# Reading a Nanobody Interface: Y38 and the Threonine Strand

Y38 is the residue to find first on this target. It is a tyrosine in a loop, offering an aromatic ring and a hydroxyl group beside a strand that runs S68, T69, T70, T71, M72. A nearby strand adds the acidic E9, and a helix carrying Q53, T57 and R61 forms the other side of the site.

The target is an Lrp/AsnC family transcriptional regulator, or perhaps one domain of it. The binder is a nanobody. Both chains are numbered sequentially, so the nanobody numbers follow no antibody scheme.

Target: MVDAYILIEVKPGTEIQVREKLERMKEVKSVEAVYGDYDLISKVTVRNMQRLQEFITKKLRSIKDITSTTTMICLE

Starting nanobody: QVQLQESGGGLVQAGGSLRLSCAASGQTSSIFLMGWFRQAPGKEREFVALIVLSNGFTYYADSVQGRFTISRDNAETTVYLQMNSLKPEDTAVYYCAANRFSISDRPKRYPYWGQGTQVTVSS

Computed backbone of the complex, before any changes:
């Protein structure tokens, strides 16, 4: 299993809608709204690195209101 | 402790192609990811493309998706940016960047940068 934290910036005013889309994804374990340089922090869990990369390029990218992401992969 | 050197920039007509290279030296085994950013005059540095060195995963900015291809040569720790169907709005200084821990489209997440190579697309 691979765990990662994704720091997410969104278009102003879309925070709730993006949070709700993320929360519906089976890979997403939590989504926290935050203040600062990012709008959301999401914890995701996937089977392996290939699945993480597919999540980023397909599911995460499908949310057009996301303007920036940084994925930090957890060490054991 | 990582040095990056870009090459391959130049002047090209709209619709043309250009291939950039970035060679890494120093502690290259510590590099997780290499990428390309660009900066047009008066604008902020923007993400172009990235590649994860261990497995070849790639990710592109929407503005270049389908026209640009990032690739790698792990034997030399070198990445390439093949730029096809170039447009005048692709005119910028192109920077190679590297980081050790994250998949990111934000410049501040990259501790290592090259000096840049100019790409000019004339109409």
């Amino acid at each position: 299993m691979v765990d990662a934290y994704i720091l997410i910036e969104v278009k102003p005013g879309t925070e709730i809608q993006v949070r709700e889309k993320l929360e519906r994804m089976k890979e997403v374990k939590s989504v926290e709204a935050v203040y600062g340089d990012y709008d959301l922090i999401s914890k995701v869990t996937v089977r392996n690195m290939q699945r993480l990369q597919e999540f980023i390029t397909k599911k995460l990218r499908s949310i057009k209101d996301i303007t920036s992401t940084t994925t930090m992969i957890c060490l054991e | 402790q990582v040095q990056l050197q870009e090459s391959g920039g130049g002047l090209v007509q709209a619709g043309g192609s250009l291939r950039l290279s970035c060679a890494a030296s120093g502690q290259t085994s510590s590099i997780f990811l290499m990428g390309w950013f660009r900066q047009a005059p008066g604008k902020e540095r923007e993400f172009v493309a990235l590649i994860v060195l261990s497995n070849g995963f790639t990710y592109y900015a929407d503005s270049v998706q389908g026209r640009f291809t990032i690739s790698r040569d792990n034997a030399e720790t070198t990445v390439y940016l093949q730029m096809n169907s170039l447009k005048p709005e692709d005119t910028a200084v192109y920077y190679c960047a590297a980081n050790r821990f994250s998949i990111s489209d934000r410049p501040k997440r990259y501790p290592y940068w090259g000096q840049g190579t100019q790409v000019t697309v004339s109409s």

The structures are modelled, and every outcome is a computed shift in binding, not a measured one. Whether any of these designs really binds is unknown.

In the starting model, the binder's CDR3 reaches the strand and Y38: S104 meets T70, D105 meets S68 and T69, and R106 and R109 both hydrogen-bond to Y38. CDR2 and the framework beside it cover the helix, where Y59 lies against T57 and R61, and D62 forms a salt bridge with R61. Each mutant below is compared with the current lead, which at first is this starting design. Try to guess each answer before reading it.

## Around Y38: two arginines of CDR3

If we introduce R106T, should we expect the binder to improve?

Prediction: No, R106T should cause a large decline, and the current lead stays. The binder's R106 hydrogen-bonds to the target's Y38 and rests against its ring. The model cannot place T106 reliably, so its new contacts are unknown. A likely reason is size: threonine is much shorter than arginine and carries no charge.

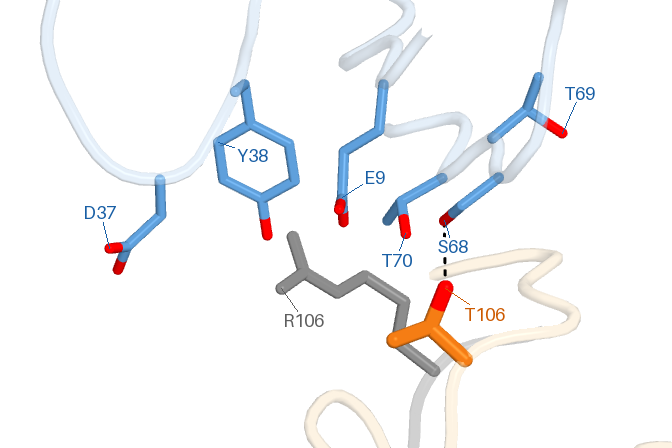
Close-up of R106T, with the old side chain gray, the new one orange and target residues blue, including E9, Y38 and S68. Each close-up shows one of several predicted models, with close polar atoms joined by dashes; the text counts only contacts that most of the models share.

What is the verdict on R109K?

Prediction: Detrimental, by a plain margin, so R109 stays. The binder's R109 hydrogen-bonds to the target's Y38 and lies against T70. K109 touches both residues but loses the hydrogen bond. Elsewhere, the binder's R106 gains a salt bridge with E9, while N55 loses its hydrogen bond to Q53. The lost bonds probably outweigh the new one.

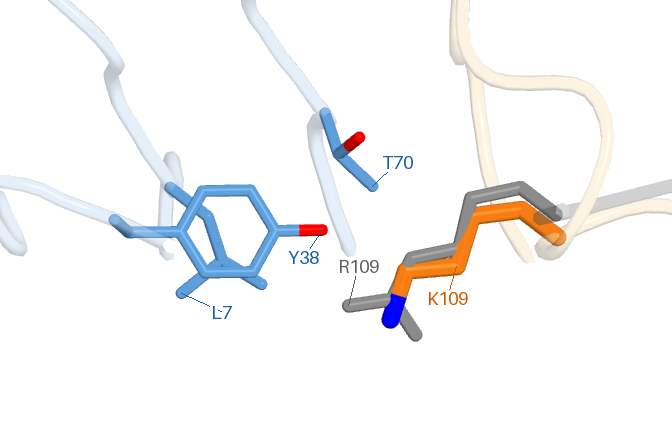
Close-up of R109K beside the target's L7, Y38 and T70.

Does the R109E mutant still hold onto the target as well as before?

Prediction: Yes, and R109E holds far better, so it becomes the current lead. E109 keeps both of the old contacts, the hydrogen bond to the target's Y38 and the packing against T70. R106 gains a salt bridge with E9, though D105 loses its hydrogen bond to S68. That salt bridge also appeared with R109K, so it cannot explain the gain alone. Perhaps it helps to remove a positive charge close to R106, which lysine would not do.

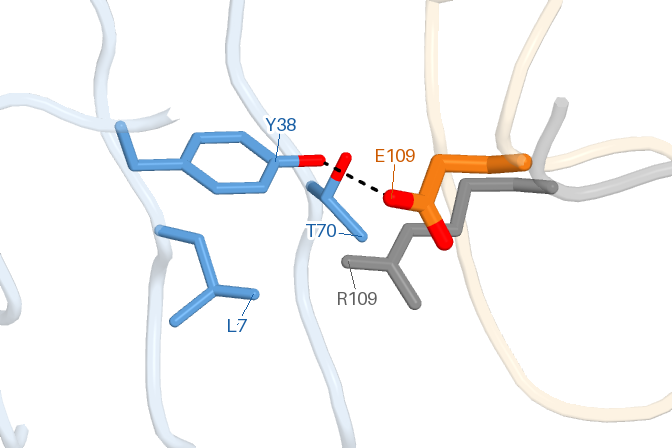
Close-up of R109E beside the target's L7, Y38 and T70.

## From the R61 helix to the M72 strand

Would the Y59D + E109S mutant be preferred over the current lead for engaging the target?

Prediction: No, the current lead is strongly preferred over Y59D + E109S. In CDR2, Y59 lies against the target's T57 and R61; D59 still touches T57 and forms a salt bridge with R61. In CDR3, E109 gives up its hydrogen bond to Y38, and S109 bonds to T70 instead. The new salt bridge evidently does not make up for the losses, perhaps because a tyrosine ring and a longer acid have both gone. The pair cannot be separated here.

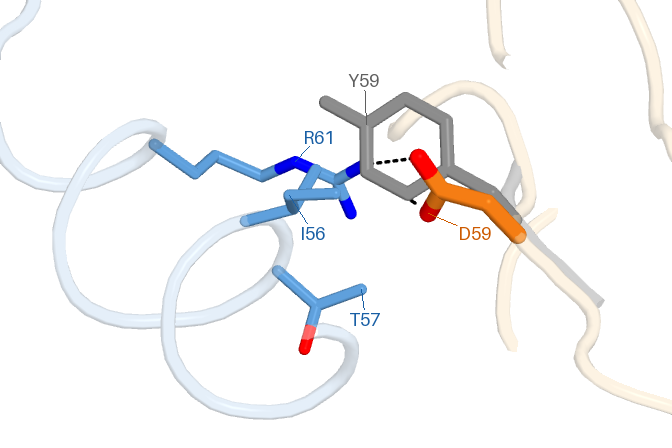
Close-up of Y59D beside the target's I56, T57 and R61.

I'm sorry to bother you, but could you say whether F101V is a favourable change for binding the target?

Prediction: Unfavourable; F101V is plainly worse, and F101 stays. This CDR3 residue only grazes the target's T71 and M72, and V101 reaches T71 alone. Such slight contacts do not fully explain the result, though the smaller side chain may cover less of the hydrophobic M72.

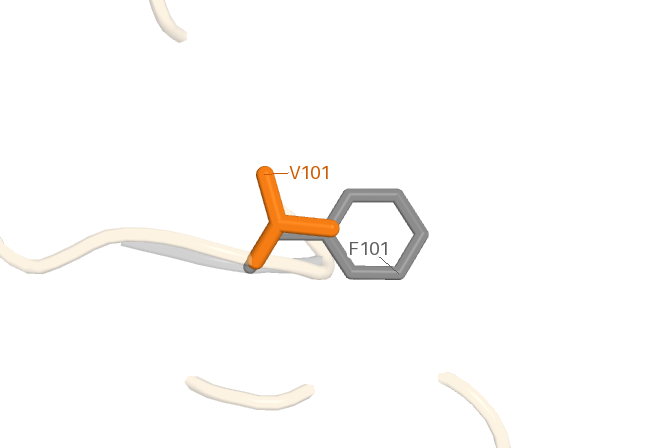
Close-up of F101V, where no target residue is close enough to be drawn.

## E9, Y38 and the middle of CDR3

Assuming the R106M mutant were built, would it beat the current lead at binding the target?

Prediction: Probably not; R106M would fall plainly short, and R106 stays. In the current lead, R106 has a salt bridge with the target's E9, hydrogen bonds to Y38 and to the backbone of D37, and packing against Y38 and S68. M106 lies against E9, Y38, S68 and T69, and the binder's K108 now rests on Y38. Methionine fills much of the space, but it has no charge to offer E9, which probably costs more than the added packing returns.

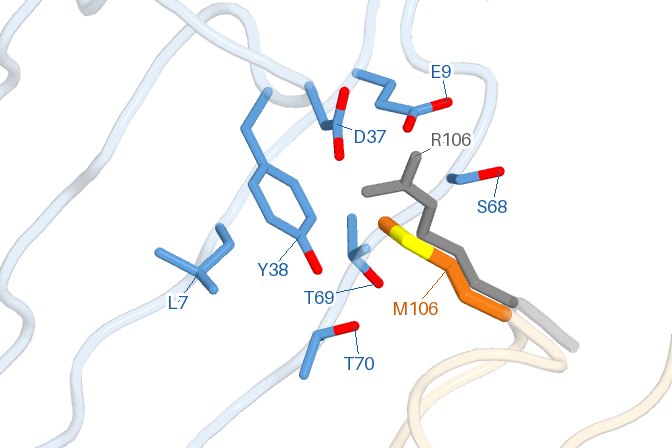
Close-up of R106M beside target residues including E9, D37, Y38 and S68.

If we introduce D105Y, should we expect the binder to improve?

Prediction: No, D105Y should bring a large decline, and D105 stays. D105 touches the target's S68, and both its side chain and its backbone hydrogen-bond to the backbone of T69. The model gives no trustworthy position for Y105. Tyrosine is bulkier and lacks the acid's negative charge, so it is probably a poor substitute in this spot.

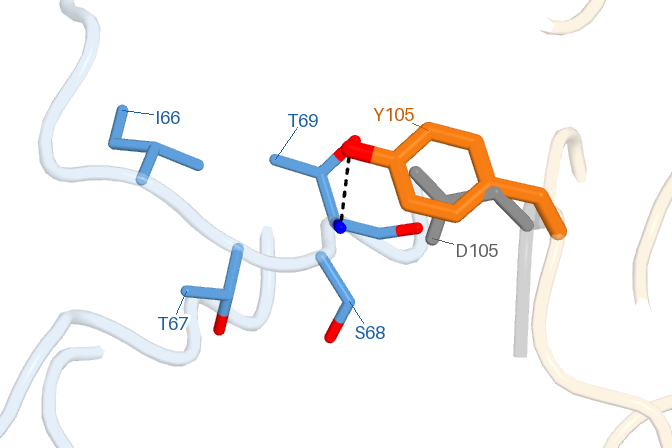
Close-up of D105Y beside the target's I66, T67, S68 and T69.

What is the verdict on R106Q?

Prediction: Detrimental, by a large margin, so R106 stays. Q106 keeps only its contact with the target's S68, losing E9, D37 and Y38. The binder's K108 switches its salt bridge from D37 to E9, and D105 loses its backbone pairing with T69. Glutamine is polar but uncharged, so polarity alone probably cannot replace arginine here.

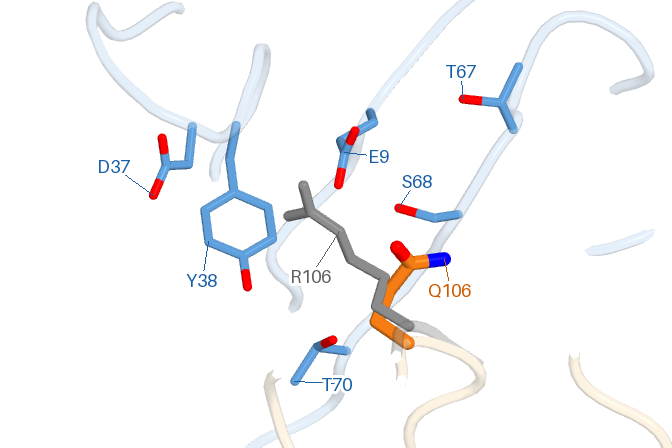
Close-up of R106Q beside target residues including E9, D37, Y38 and S68.

## The helix, the strand and the ends of CDR3

Does the Y59V + F101I mutant still hold onto the target as well as before?

Prediction: No, Y59V + F101I holds on far less well, and the current lead stays. V59 merely skims the target's T57 and R61, where Y59 lay firmly against them. I101 keeps the same faint contacts with T71 and M72 that F101 had. Both substitutions remove an aromatic ring, a plausible shared cost, but their effects cannot be divided.

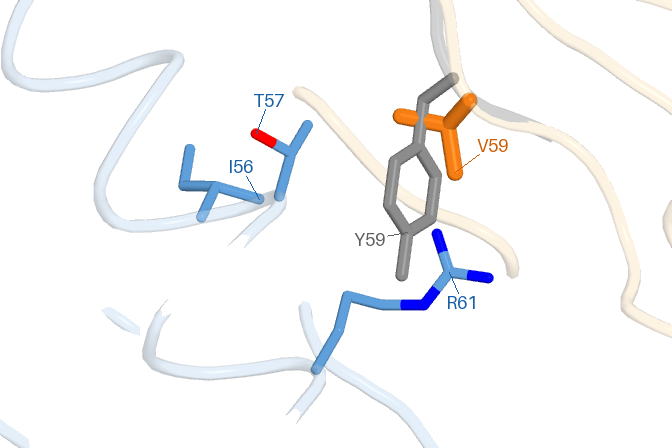
Close-up of Y59V beside the target's I56, T57 and R61.

Would the S104R + R106V mutant be preferred over the current lead for engaging the target?

Prediction: No, the current lead is strongly preferred over S104R + R106V. S104 hydrogen-bonds to the target's T70 and sits against it, while R106 serves E9, D37, Y38 and S68. Neither new side chain can be placed with confidence. The pair moves a large, charged group to a small residue's position and takes the charge away from 106, which probably suits neither, though blame cannot be shared out.

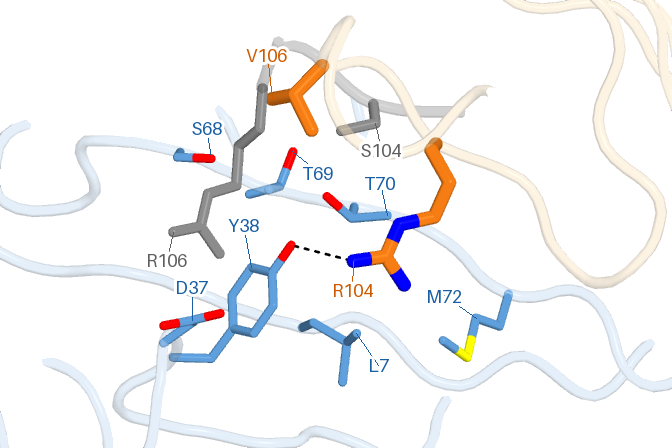
Close-up of S104R + R106V beside target residues including Y38, S68, T70 and M72.

Could you kindly say whether S102A is a favourable change for binding the target?

Prediction: Favourable; S102A is plainly better and joins R109E in the current lead. Both S102 and A102 make only faint contact with the target's T70, T71 and M72. The visible change is next door, where the binder's F101 now settles against M72. Losing a hydroxyl group may suit these less polar surroundings.

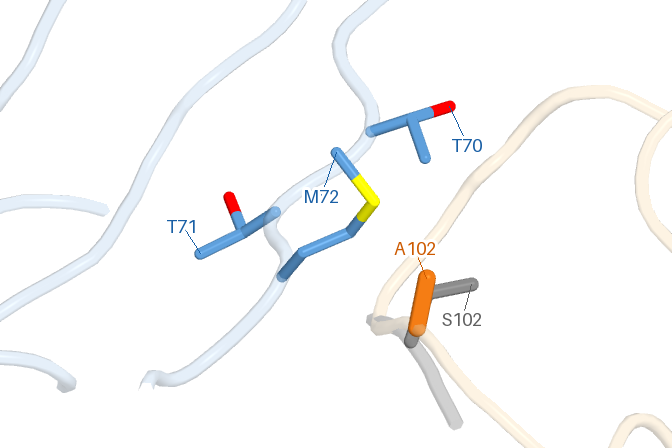
Close-up of S102A beside the target's T70, T71 and M72.

Assuming the N55D + R100D mutant were built, would it beat the current lead at binding the target?

Prediction: Most likely, yes; N55D + R100D is plainly better, and both substitutions are carried forward. In CDR2, N55 had only brushed the target's M49 and Q53, whereas D55 hydrogen-bonds to Q53. In CDR3, neither R100 nor D100 has a steady contact with the target. The new bond is a plausible source of the gain, but without separate tests neither substitution earns the credit.

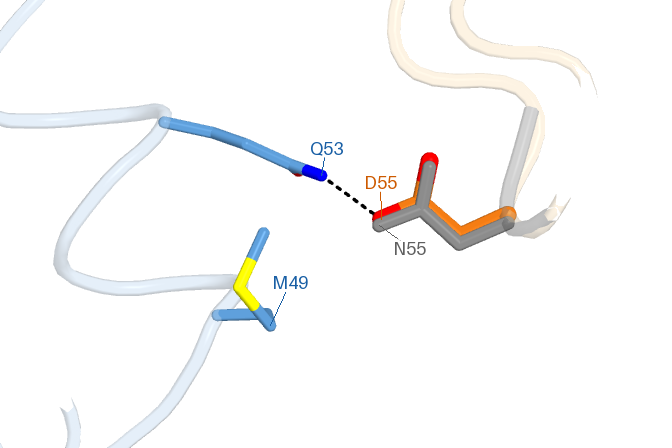
Close-up of N55D beside the target's M49 and Q53.

## Side chains facing E9, T70 and R61

If we introduce R106L, should we expect the binder to improve?

Prediction: No, R106L should cause a large decline, and R106 stays. L106 still lies against the target's E9, Y38 and S68, but the salt bridge with E9 and the hydrogen bond to Y38 are gone. The binder's K108 forms its own salt bridge with E9, evidently without rescuing the mutant. Greasy contact probably cannot stand in for arginine's charge.

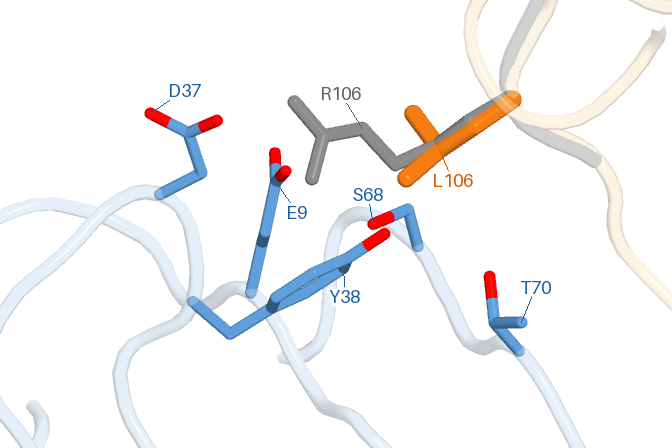
Close-up of R106L beside target residues including E9, D37, Y38 and S68.

What is the verdict on S104Q?

Prediction: Detrimental, by a large margin, so S104 stays. The small S104 hydrogen-bonds to the target's T70 and rests against it, while Q104 has no dependable modelled position. Glutamine is also polar, so its greater size is the likelier problem.

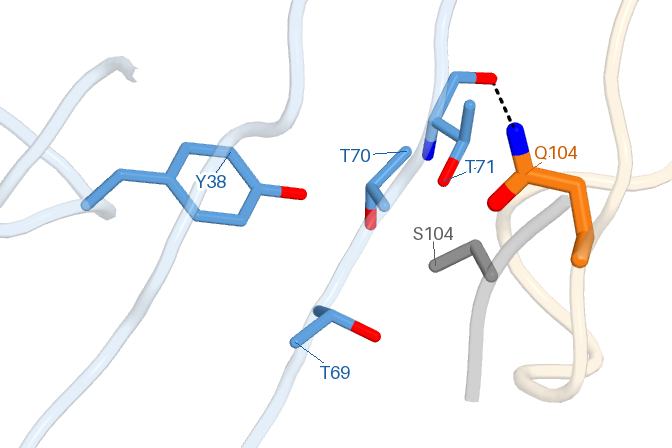
Close-up of S104Q beside the target's Y38, T69, T70 and T71.

Does the Y59Q mutant still hold onto the target as well as before?

Prediction: No, Y59Q holds on plainly less well, and Y59 stays. Instead of lying against the target's T57 and R61, Q59 makes only glancing contact with I56 and T57. Glutamine has no aromatic ring, which probably accounts for the weaker packing. Here the substitution at 59 stands alone, so the predicted loss belongs to it.

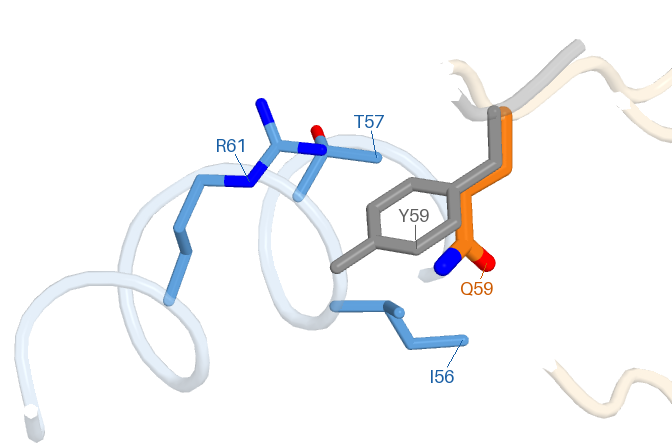
Close-up of Y59Q beside the target's I56, T57 and R61.

Would the D105Y mutant, now built on the updated current lead, be preferred for engaging the target?

Prediction: No, the current lead is strongly preferred over D105Y. This time the model places Y105, which lies against the target's S68 and T69 and hydrogen-bonds to T69. The aspartate's bond to the T69 backbone and the backbone pairing are both lost. The binder's Y59 gains a hydrogen bond to R61, but E109 no longer rests against T70. More surface contact probably does not replace the compact acid.

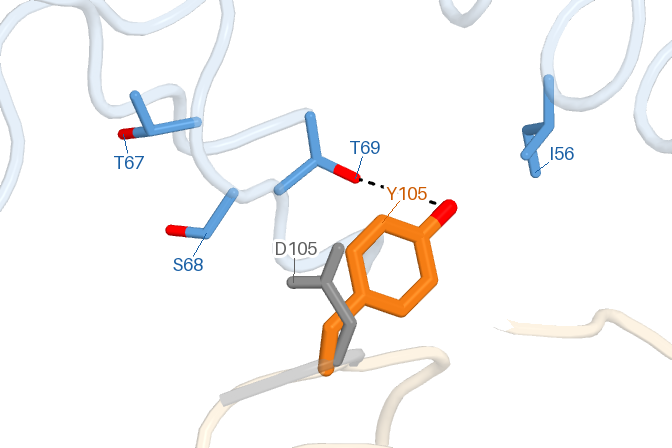
Close-up of D105Y beside the target's I56, T67, S68 and T69.

Is A102T + E109L, if I may trouble you once more, a favourable change for binding the target?

Prediction: Unfavourable; A102T + E109L is far worse, and the current lead stays. A102 only grazes the strand, while E109 hydrogen-bonds to the target's Y38 and touches T70. Neither T102 nor L109 can be placed reliably. Leucine cannot form that side-chain hydrogen bond, a likely cost, but the share due to A102T is unknown.

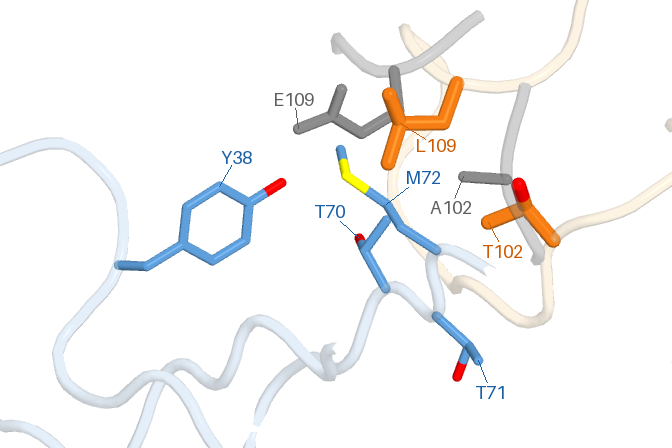
Close-up of E109L + A102T beside the target's Y38, T70, T71 and M72.

## The overall best design

The best design carries N55D, R100D, S102A and R109E, and is predicted to bind far better than the starting nanobody.

Final nanobody: QVQLQESGGGLVQAGGSLRLSCAASGQTSSIFLMGWFRQAPGKEREFVALIVLSDGFTYYADSVQGRFTISRDNAETTVYLQMNSLKPEDTAVYYCAANDFAISDRPKEYPYWGQGTQVTVSS

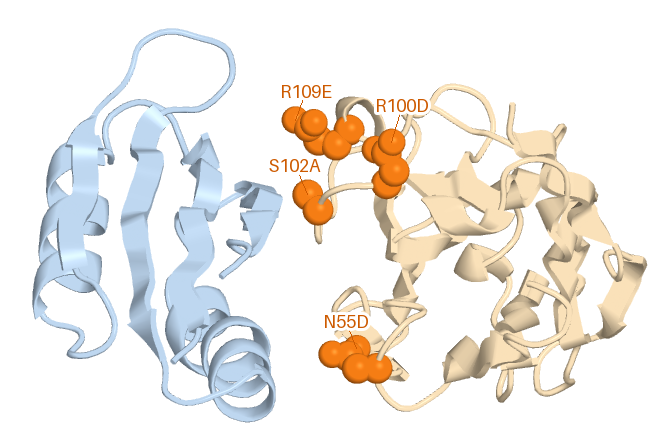
The whole final complex, target pale blue and binder pale orange, with the side chains that differ from the start as orange spheres.

## What this target wants from a binder

The predictions favor a CDR3 that meets E9, Y38 and the threonine strand with specific polar groups. At 106 they favor arginine, long and positively charged: every replacement tried fared worse, including those that kept some packing. At 109 they favor glutamate over arginine or lysine; serine and leucine also did poorly, but only alongside other substitutions.

At 105 a compact acid is favored for the T69 backbone, and tyrosine failed in two backgrounds. At 104 a small serine suits T70, and larger side chains are best avoided. Near M72, the predictions favor phenylalanine at 101 and alanine over serine at 102, though the contacts there are thin.

On the helix, the predictions favor an aromatic tyrosine at 59 against T57 and R61. Adding a salt bridge to R61 at that position did not rescue a paired mutant, and D62 already supplies one. Aspartate at 55 is promising for Q53, but it arrived together with R100D, so its own value remains open.